# Fitting a nanobody to a response regulator

How can a nanobody grip a surface where greasy side chains lie close to charged ones? It must cover the nonpolar patches without stranding polar groups away from water. The target here is a response regulator transcription factor from Hyphomicrobiales, possibly just one domain of it.

Target sequence: MTEGRIVHIIEDDAGVRESLALLLQSAGWTTRLYASAREFLDSEPSGEGCVVSDVRMPGMAGLDLLEEMKKRHIRLPAILMTAYGDVP

Starting nanobody: EVQLVESGGGLVQAGGSLRLSCAASGFTDGNNLRYWYRQAPGKEREWVAAIGENVPAAYADSVKGRFTISRDNSKNTVYLQMNSLKPEDTAVYYCNVMDLGSTPGNDRYWGQGTQVTVSS

Predicted starting complex, target first:
Amino acid sequence: MTEGRIVHIIEDDAGVRESLALLLQSAGWTTRLYASAREFLDSEPSGEGCVVSDVRMPGMAGLDLLEEMKKRHIRLPAILMTAYGDVP
Amino acid sequence: EVQLVESGGGLVQAGGSLRLSCAASGFTDGNNLRYWYRQAPGKEREWVAAIGENVPAAYADSVKGRFTISRDNSKNTVYLQMNSLKPEDTAVYYCNVMDLGSTPGNDRYWGQGTQVTVSS
Repeated sequence: MTEGRIVHIIEDDAGVRESLALLLQSAGWTTRLYASAREFLDSEPSGEGCVVSDVRMPGMAGLDLLEEMKKRHIRLPAILMTAYGDVP
Repeated sequence: EVQLVESGGGLVQAGGSLRLSCAASGFTDGNNLRYWYRQAPGKEREWVAAIGENVPAAYADSVKGRFTISRDNSKNTVYLQMNSLKPEDTAVYYCNVMDLGSTPGNDRYWGQGTQVTVSS
């Protein structure tokens, strides 16, 4: 497992959140898990890693999260998931 | 098209065991995540277990040590072995698949569910 390769996983469905964590860990990533965008933002994340977030979540979702990260000067690359691996 | 059929539910006394099966058809390949969820009357659906092709099994805390998920790729079937059943496990159990393979925009499929009732 490579240090400093952190993926912040933001997903409200526990099954998807846990299975994605295990998938990414098997590929050598360190994962941090959040059930909501608010939980992620409240953790005051550092500038390390990247963010993988479900585009459709209750509350703050997708593009709203990206705008809030910009306002808070959280400079992490972010990938918004649709239902099917739409990864930039 | 993907189709999922659950079976193996029934009535069992507390402390007993059941094995659920989820037979699937219509996949384009074997690269998928397989899940069990359950829903008790009047409650929200909750996740129970997950397994992938090369991804270790994961479980909700409420079932760890009692339930085991497994898959048989030759039969395209996922199983949930449920031991030490409690009345709190009473629910309709649904299998679900997240297809990581080929169909953009349509990545999760649900079965119709199988009833598990645990009597005290």

All structures and binding outcomes here come from computation rather than experiment. Numbering runs sequentially along each chain, not by an antibody scheme. Replacements are always in the binder, and each design is compared with the template, the best design so far.

At the start, binder Y35, W47, V55 and M98 lie against the target helix spanning A14 to L23. Binder Y37 hydrogen-bonds to target D13, and binder R108 forms a salt bridge with it.

## CDR2 and the CDR3 loop

Problem: Which way does predicted affinity move with V55->S + L100->V?

Solution: Downward in the model, with no reliable pose, so the template stays. Binder V55 packs against target L22 and L23, while L100 has no steady contact. A small, polar serine probably covers those leucines poorly, though either replacement could be responsible.

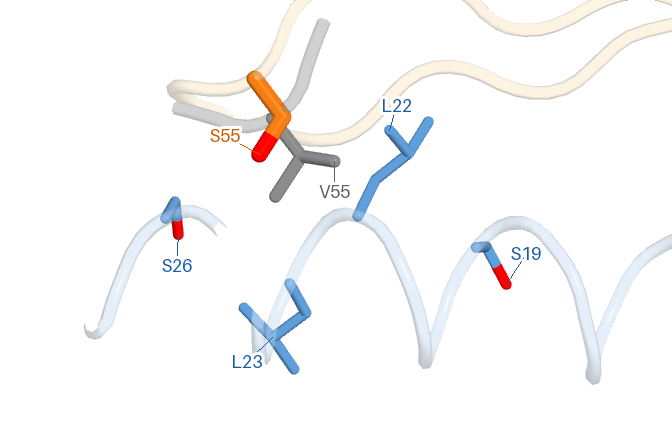
V55->S overlaid on the template's pose near target S19, L22, L23 and S26, with the old side chain gray, the new one orange and target residues blue. Each close-up shows one of several predicted models, with close polar atoms joined by dashes; some don't hold up in repeat predictions, and the text doesn't count them.

Problem: Does S102->A + T103->S + G105->R raise, lower or preserve predicted binding?

Solution: It roughly preserves predicted binding, and the template is unchanged. None of these CDR3 positions holds a steady contact before or after, which probably explains the indifference.

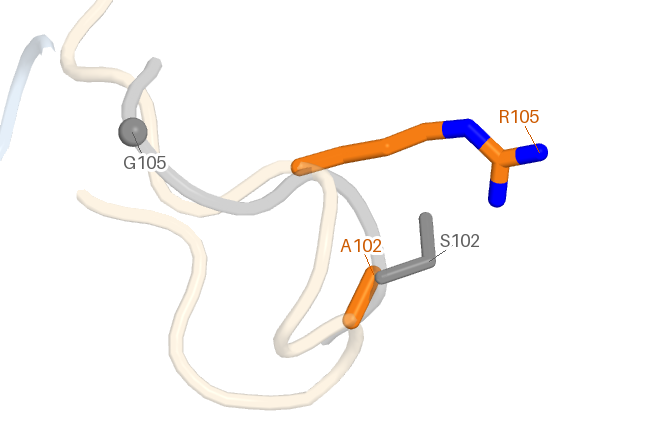
G105->R and S102->A, with the old binder overlaid on the new pose and no target residue close enough to draw.

Problem: Does N106->Y + D107->R disrupt the modelled association?

Solution: No, association is predicted to improve, and this becomes the template. Binder N106 has no steady contact, but Y106 packs against target M81, T82 and A83 and hydrogen-bonds to target D54. Its backbone also pairs with those of target T82 and Y84. Binder R107 rests on target Y84, which D107 only grazes, and binder P56 gains contact with target L22. CDR3 appears to have acquired a foothold, although the replacements share the credit.

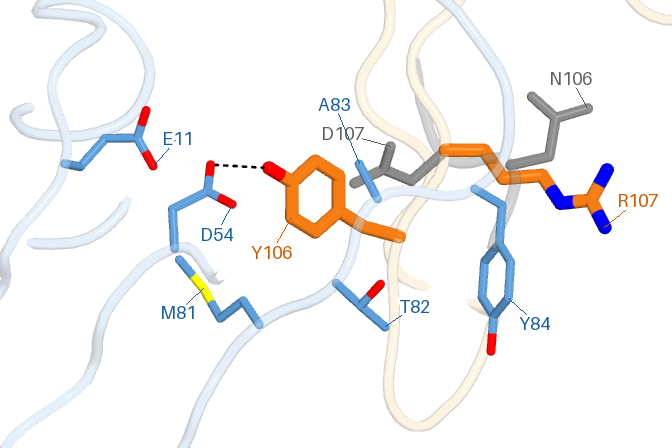
N106->Y and D107->R near target D54, M81, T82, A83 and Y84, with the old binder overlaid on the new pose.

Problem: Can T103->G + G105->R be regarded as beneficial for predicted engagement?

Solution: Yes, the model finds it beneficial, and both carry forward. Binder G103 gives up threonine's faint touch on target Y84, while R105 packs against that ring, which glycine only skims. Arginine's long, flat-tipped side chain suits an aromatic surface. G105->R also appears in an earlier neutral design, so the gain may depend on the newly seated loop or on G103.

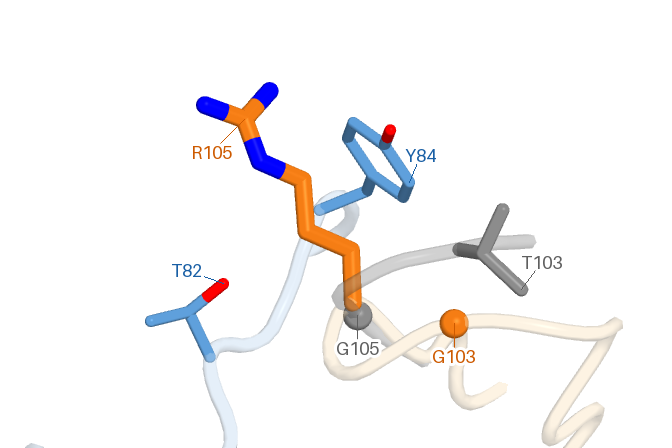
G105->R and T103->G beside target T82 and Y84.

## CDR3 and the neighboring binding face

Problem: Where does predicted affinity go with L33->P + N54->F + R108->K?

Solution: Sharply downward in the model, which finds no dependable pose; the template stays. Binder L33 lightly touches target S19 and L20, binder N54 brushes target S26, and R108 bridges to target D13. Lysine keeps the positive charge, whereas proline removes a backbone hydrogen-bond donor and could distort CDR1. The cause is not isolated.

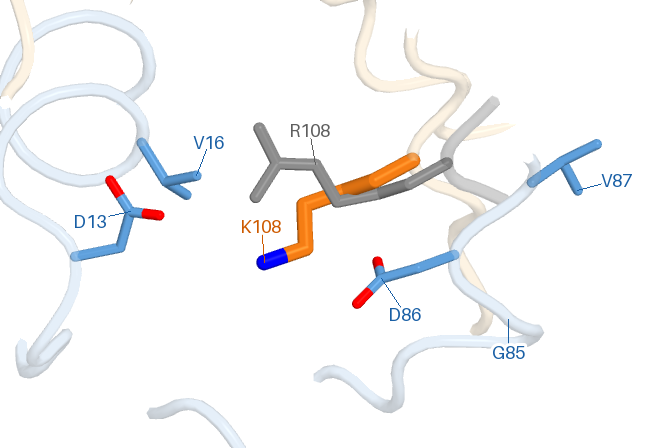
R108->K near target D13, V16, G85, D86 and V87.

Problem: Does P104->Y + R108->M raise, lower or preserve computed binding?

Solution: It greatly lowers computed binding, and neither is kept. Binder Y104 retains proline's backbone bond to target T82 and adds packing on target I79. Uncharged M108, however, loses the salt bridge to target D13 and merely grazes target S19. The pose shifts: binder Y37 trades its hydrogen bond to D13 for one to the target G15 backbone, and binder Y35 leaves target G15 and V16. Added bulk, lost charge or both may dislodge the binder.

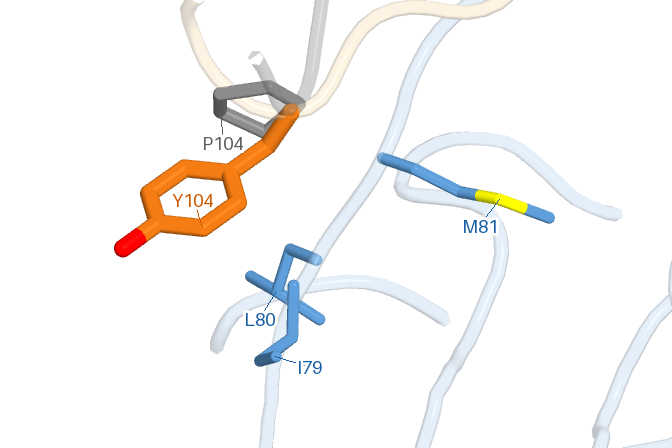
P104->Y beside target I79, L80 and M81.

Problem: Is the modelled association disrupted by P104->Y + Y106->F + R108->A?

Solution: Yes, severe disruption is predicted, with no trustworthy pose, so the template stands. Binder F106 lacks the hydroxyl that can bond to target D54, and A108 cannot pair with target D13. Tyrosine at 104 together with an uncharged 108 again fares badly, but their effects remain entangled.

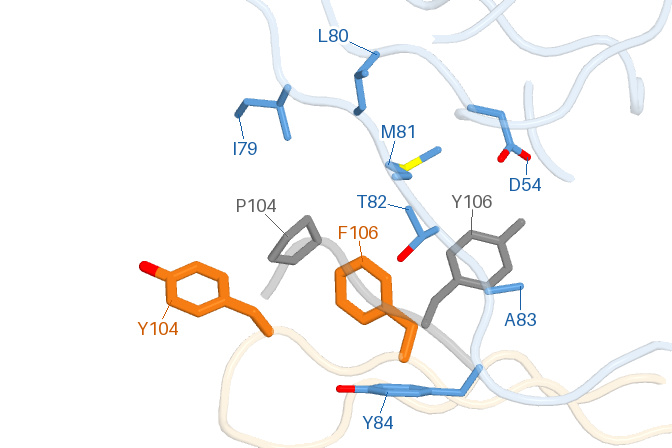
Y106->F and P104->Y overlaid on the template's pose near target D54 and I79 through Y84.

Problem: Is Y35->Q + M98->S + Y106->S expected to benefit engagement?

Solution: No, it is predicted to be highly detrimental, yields no convincing pose and is dropped. In the template, binder Y35 covers target G15, V16 and S19, M98 meets target V16, and Y106 lies along target M81 to A83. Smaller, polar side chains probably strip packing from both patches at once.

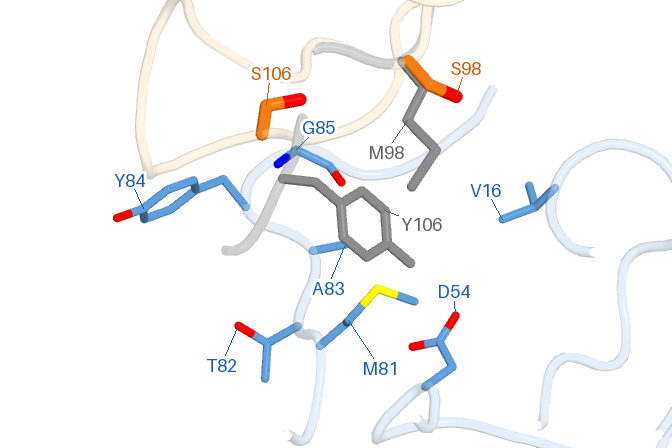
Y106->S and M98->S overlaid on the template's pose near target V16, D54 and M81 through G85.

Problem: In which direction does Y35->F + L100->I + Y106->L move predicted affinity?

Solution: Far downward in the model, without a reliable pose; the template remains. Binder F35 cannot make tyrosine's side-chain hydrogen bond to target S19. I100 reshapes a residue that now packs on target L20, and L106 removes the ring from target M81 and A83. Greasiness alone seems insufficient, though no single replacement can be blamed.

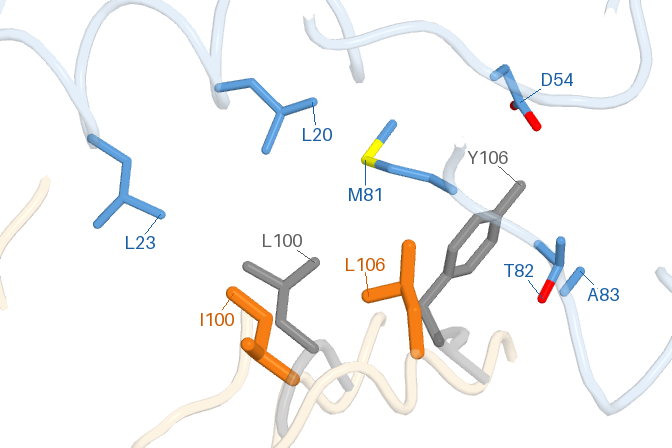
Y106->L and L100->I overlaid on the template's pose near target L20, L23, D54 and M81 through A83.

Problem: Does M98->Y + L100->V raise, lower or preserve modelled binding?

Solution: It lowers modelled binding and is set aside. Binder Y98 still packs against target V16, as methionine does, but the shorter V100 loses leucine's contact with target L20. Both designs containing V100 fall behind, which suggests that reach matters here without proving it.

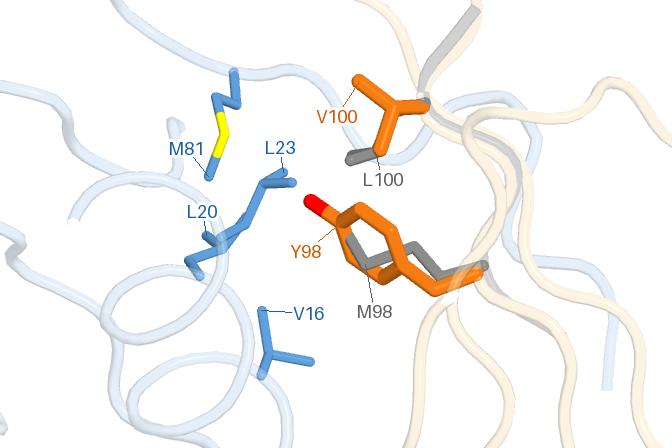
M98->Y and L100->V near target V16, L20, L23 and M81.

## CDR1, CDR2 and binder position 106

Problem: Does N54->Y + A58->L disrupt the predicted association?

Solution: No, predicted association is essentially unaffected, and the template stays. Both original residues barely reach the target. Binder Y54 now packs on target L23, L58 on target E18, S19 and L22, and V55 on S19. Binder W47 loses target E18, however, so gains and losses may cancel.

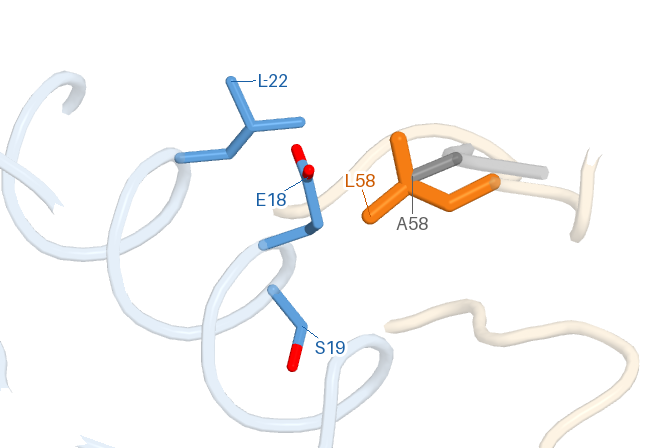
A58->L beside target E18, S19 and L22.

Problem: Can L33->I + G52->I + P56->R be considered beneficial for computed engagement?

Solution: Yes, a benefit is predicted, and this is the new template. Binder I33 firms up a faint contact with target S19. Where G52 has no steady contact, I52 covers target S19, L22 and L23, taking over the leucines from binder V55. Binder R56 keeps proline's contact with L22 and reaches target S26, while R105 gains target T82. Isoleucine plausibly fills a nonpolar gap at 52, but it is not tested alone.

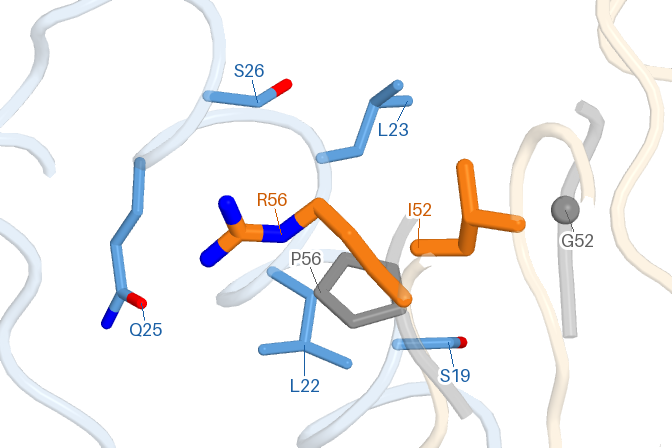
P56->R and G52->I near target S19, L22, L23, Q25 and S26.

Problem: Which way does computed affinity shift with I33->E + Y106->G?

Solution: Steeply downward in the model, so neither is retained. Binder E33 only brushes target S19 and L23. G106 loses the hydrogen bond to target D54, the packing and the backbone pairing, and just skims target T82 to Y84. Binder P104 also loses its bond to T82, R107 leaves Y84 and R56 leaves target L22, although Y109 gains target V87. The ring at 106 may help seat its neighbors, with the new charge at 33 another possible cost.

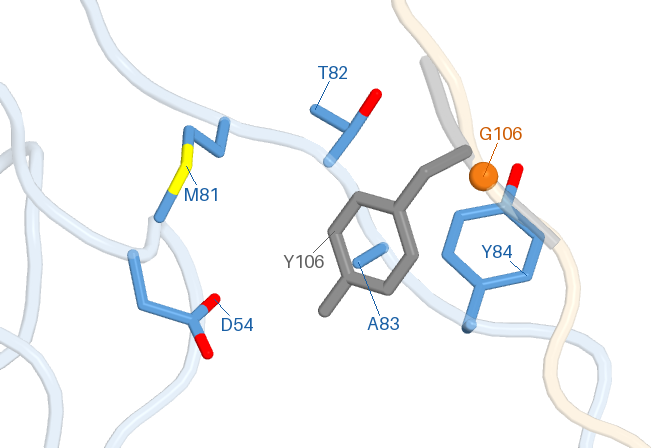
Y106->G beside target D54 and M81 through Y84.

Problem: Does I33->Y + A50->D + Y106->V raise, lower or preserve expected binding?

Solution: It greatly lowers expected binding and gives no dependable pose; the template holds. Binder I33 and A50 both face target S19, where a bulky ring or a carboxylate may fit poorly. Valine at 106 probably cannot match tyrosine's coverage of target M81 to A83. Any of these could contribute.

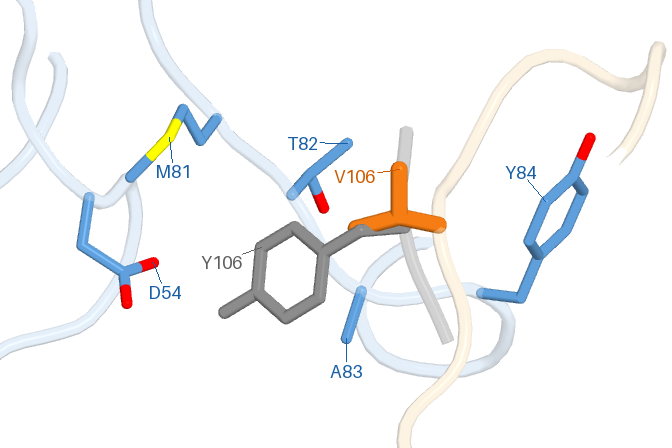
Y106->V overlaid on the template's pose near target D54 and M81 through Y84.

## CDR3 along the target's strand and loop

Problem: Is the computed association disrupted by Y106->F + R108->K?

Solution: No, computed association is about the same, and the template is kept. Binder F106 loses the hydrogen bond to target D54 but still packs on target M81 and A83 and pairs with the T82 and Y84 backbones. K108 exchanges the salt bridge to target D13 for packing on A83 and a backbone bond to Y84. Binder Y94, P104 and W110 gain contacts with target P88, M81 and D86, respectively, which may compensate. The ring at 106 thus seems more important than its hydroxyl, and the earlier losses involving F106 or K108 probably owe much to accompanying replacements.

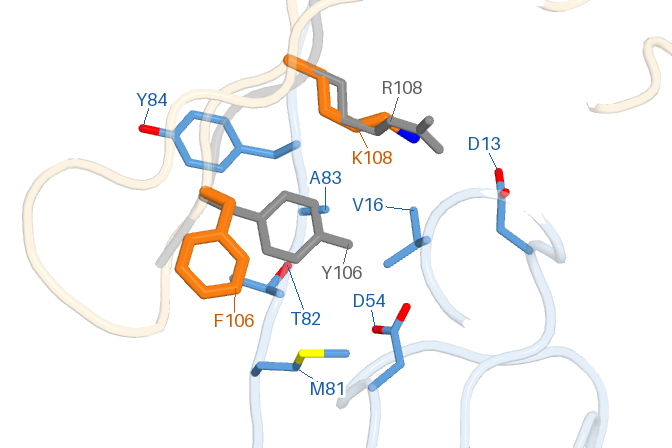
Y106->F and R108->K near target D13, V16, D54 and M81 through Y84.

Problem: Would P104->A + R105->G benefit modelled engagement?

Solution: No, it is predicted to be inconsequential and is not carried forward. Binder A104 keeps the backbone bond to target T82, which evidently needs no proline. G105 gives up arginine's packing on target T82 and Y84, so that packing is either dispensable here or offset by alanine.

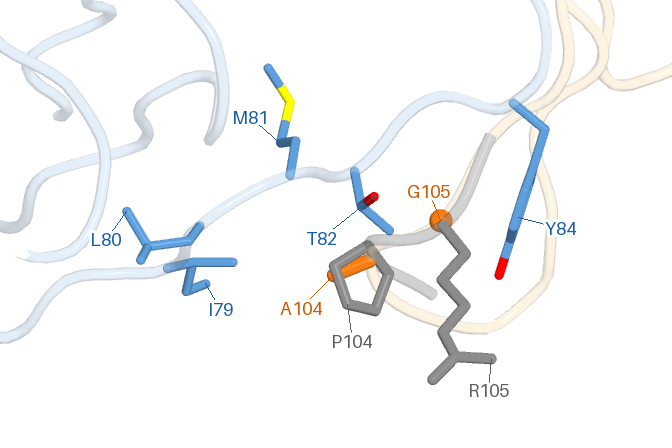
P104->A and R105->G near target I79 through T82 and Y84.

Problem: In which direction does predicted affinity move with D99->E + L100->F + P104->A?

Solution: Upward in the model, making this the template. Binder position 99 still has no steady contact, F100 lightly touches target L20 as well as L23, and A104 keeps the backbone bond to target T82. Binder S102 gains a backbone hydrogen bond to target Y84, and Y106 now packs on target D54, while R105 leaves T82. The replaced residues' own contacts explain little, so the loop may simply settle better.

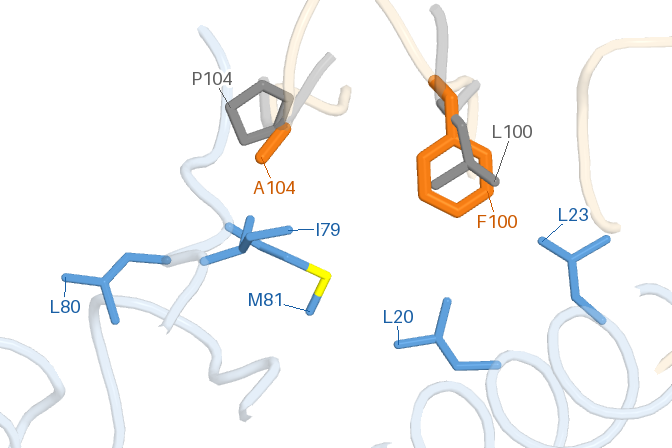
P104->A and L100->F near target L20, L23 and I79 through M81.

Problem: Does D29->S + N54->D + G101->S raise, lower or preserve predicted binding?

Solution: It approximately preserves predicted binding, leaving the template in place. Binder positions 29 and 54 lack steady contacts either way, and S101 grazes target Y84 just as glycine does. Binder S102 loses its bond to Y84 at little apparent cost, so that bond alone is unlikely to explain the previous gain.

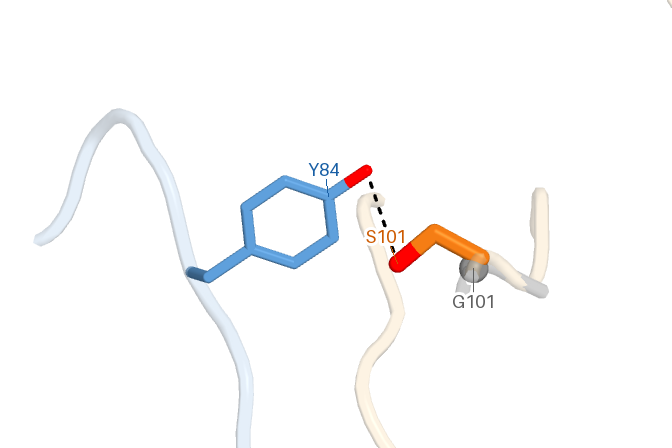
G101->S beside target Y84.

Problem: Does A104->E + R107->P disrupt the modelled association?

Solution: Yes, association is predicted to weaken, and the pair is dropped. Binder E104 keeps the backbone bond to target T82, and P107 still packs on target Y84. Binder F100, R105 and R108 gain packing, but Y106 loses its hydrogen bond to target D54, S102 its bond to Y84, and Y35 its contact with target V16. A charge beside nonpolar target I79 to M81, or proline's rigidity, may unsettle the loop.

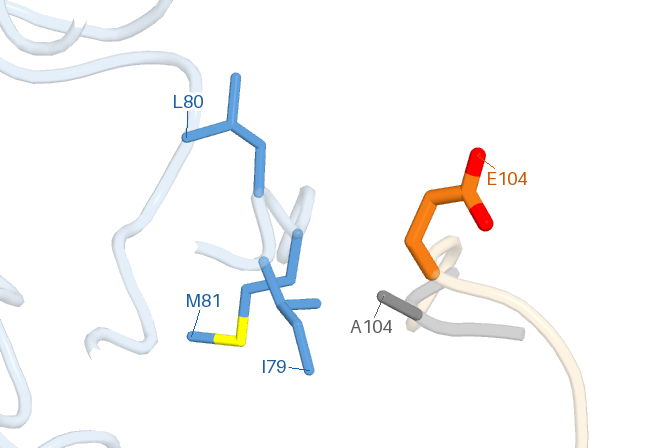
A104->E beside target I79, L80 and M81.

## What this target wants

The best design overall is the template formed by D99->E + L100->F + P104->A, which also carries L33->I + G52->I + P56->R + T103->G + G105->R + N106->Y + D107->R. It is predicted to bind far better than the start, with moderate confidence in its interface.

Final nanobody: EVQLVESGGGLVQAGGSLRLSCAASGFTDGNNIRYWYRQAPGKEREWVAAIIENVRAAYADSVKGRFTISRDNSKNTVYLQMNSLKPEDTAVYYCNVMEFGSGARYRRYWGQGTQVTVSS

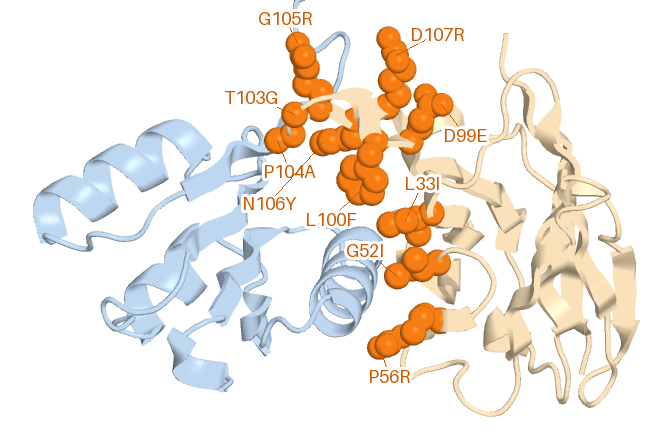
The whole final complex, with the target pale blue, the binder pale orange and side chains that differ from the start as orange spheres.

The predictions favor a binder that holds both the target helix and the strand and loop around target M81 to Y84. Along the helix, they favor aromatics at binder 35 and 47, methionine at 98 against target V16, and isoleucines at 33 and 52, the latter covering target L22 and L23. Binder Y37 and R108 supply polar partners for target D13, though lysine at 108 is tolerated alongside F106.

On the other patch, they favor an aromatic ring at binder 106, with backbone pairing to target T82 and Y84. Alanine or proline suits 104, and arginines at 105 and 107 lie against Y84, with 105 apparently the less critical.

The predictions disfavor designs with a nonaromatic residue at 106, an uncharged one at 108, valine at 100, tyrosine or glutamate at 104, or a replacement for Y35. Each of these is seen only alongside other replacements, so they are cautions rather than isolated effects.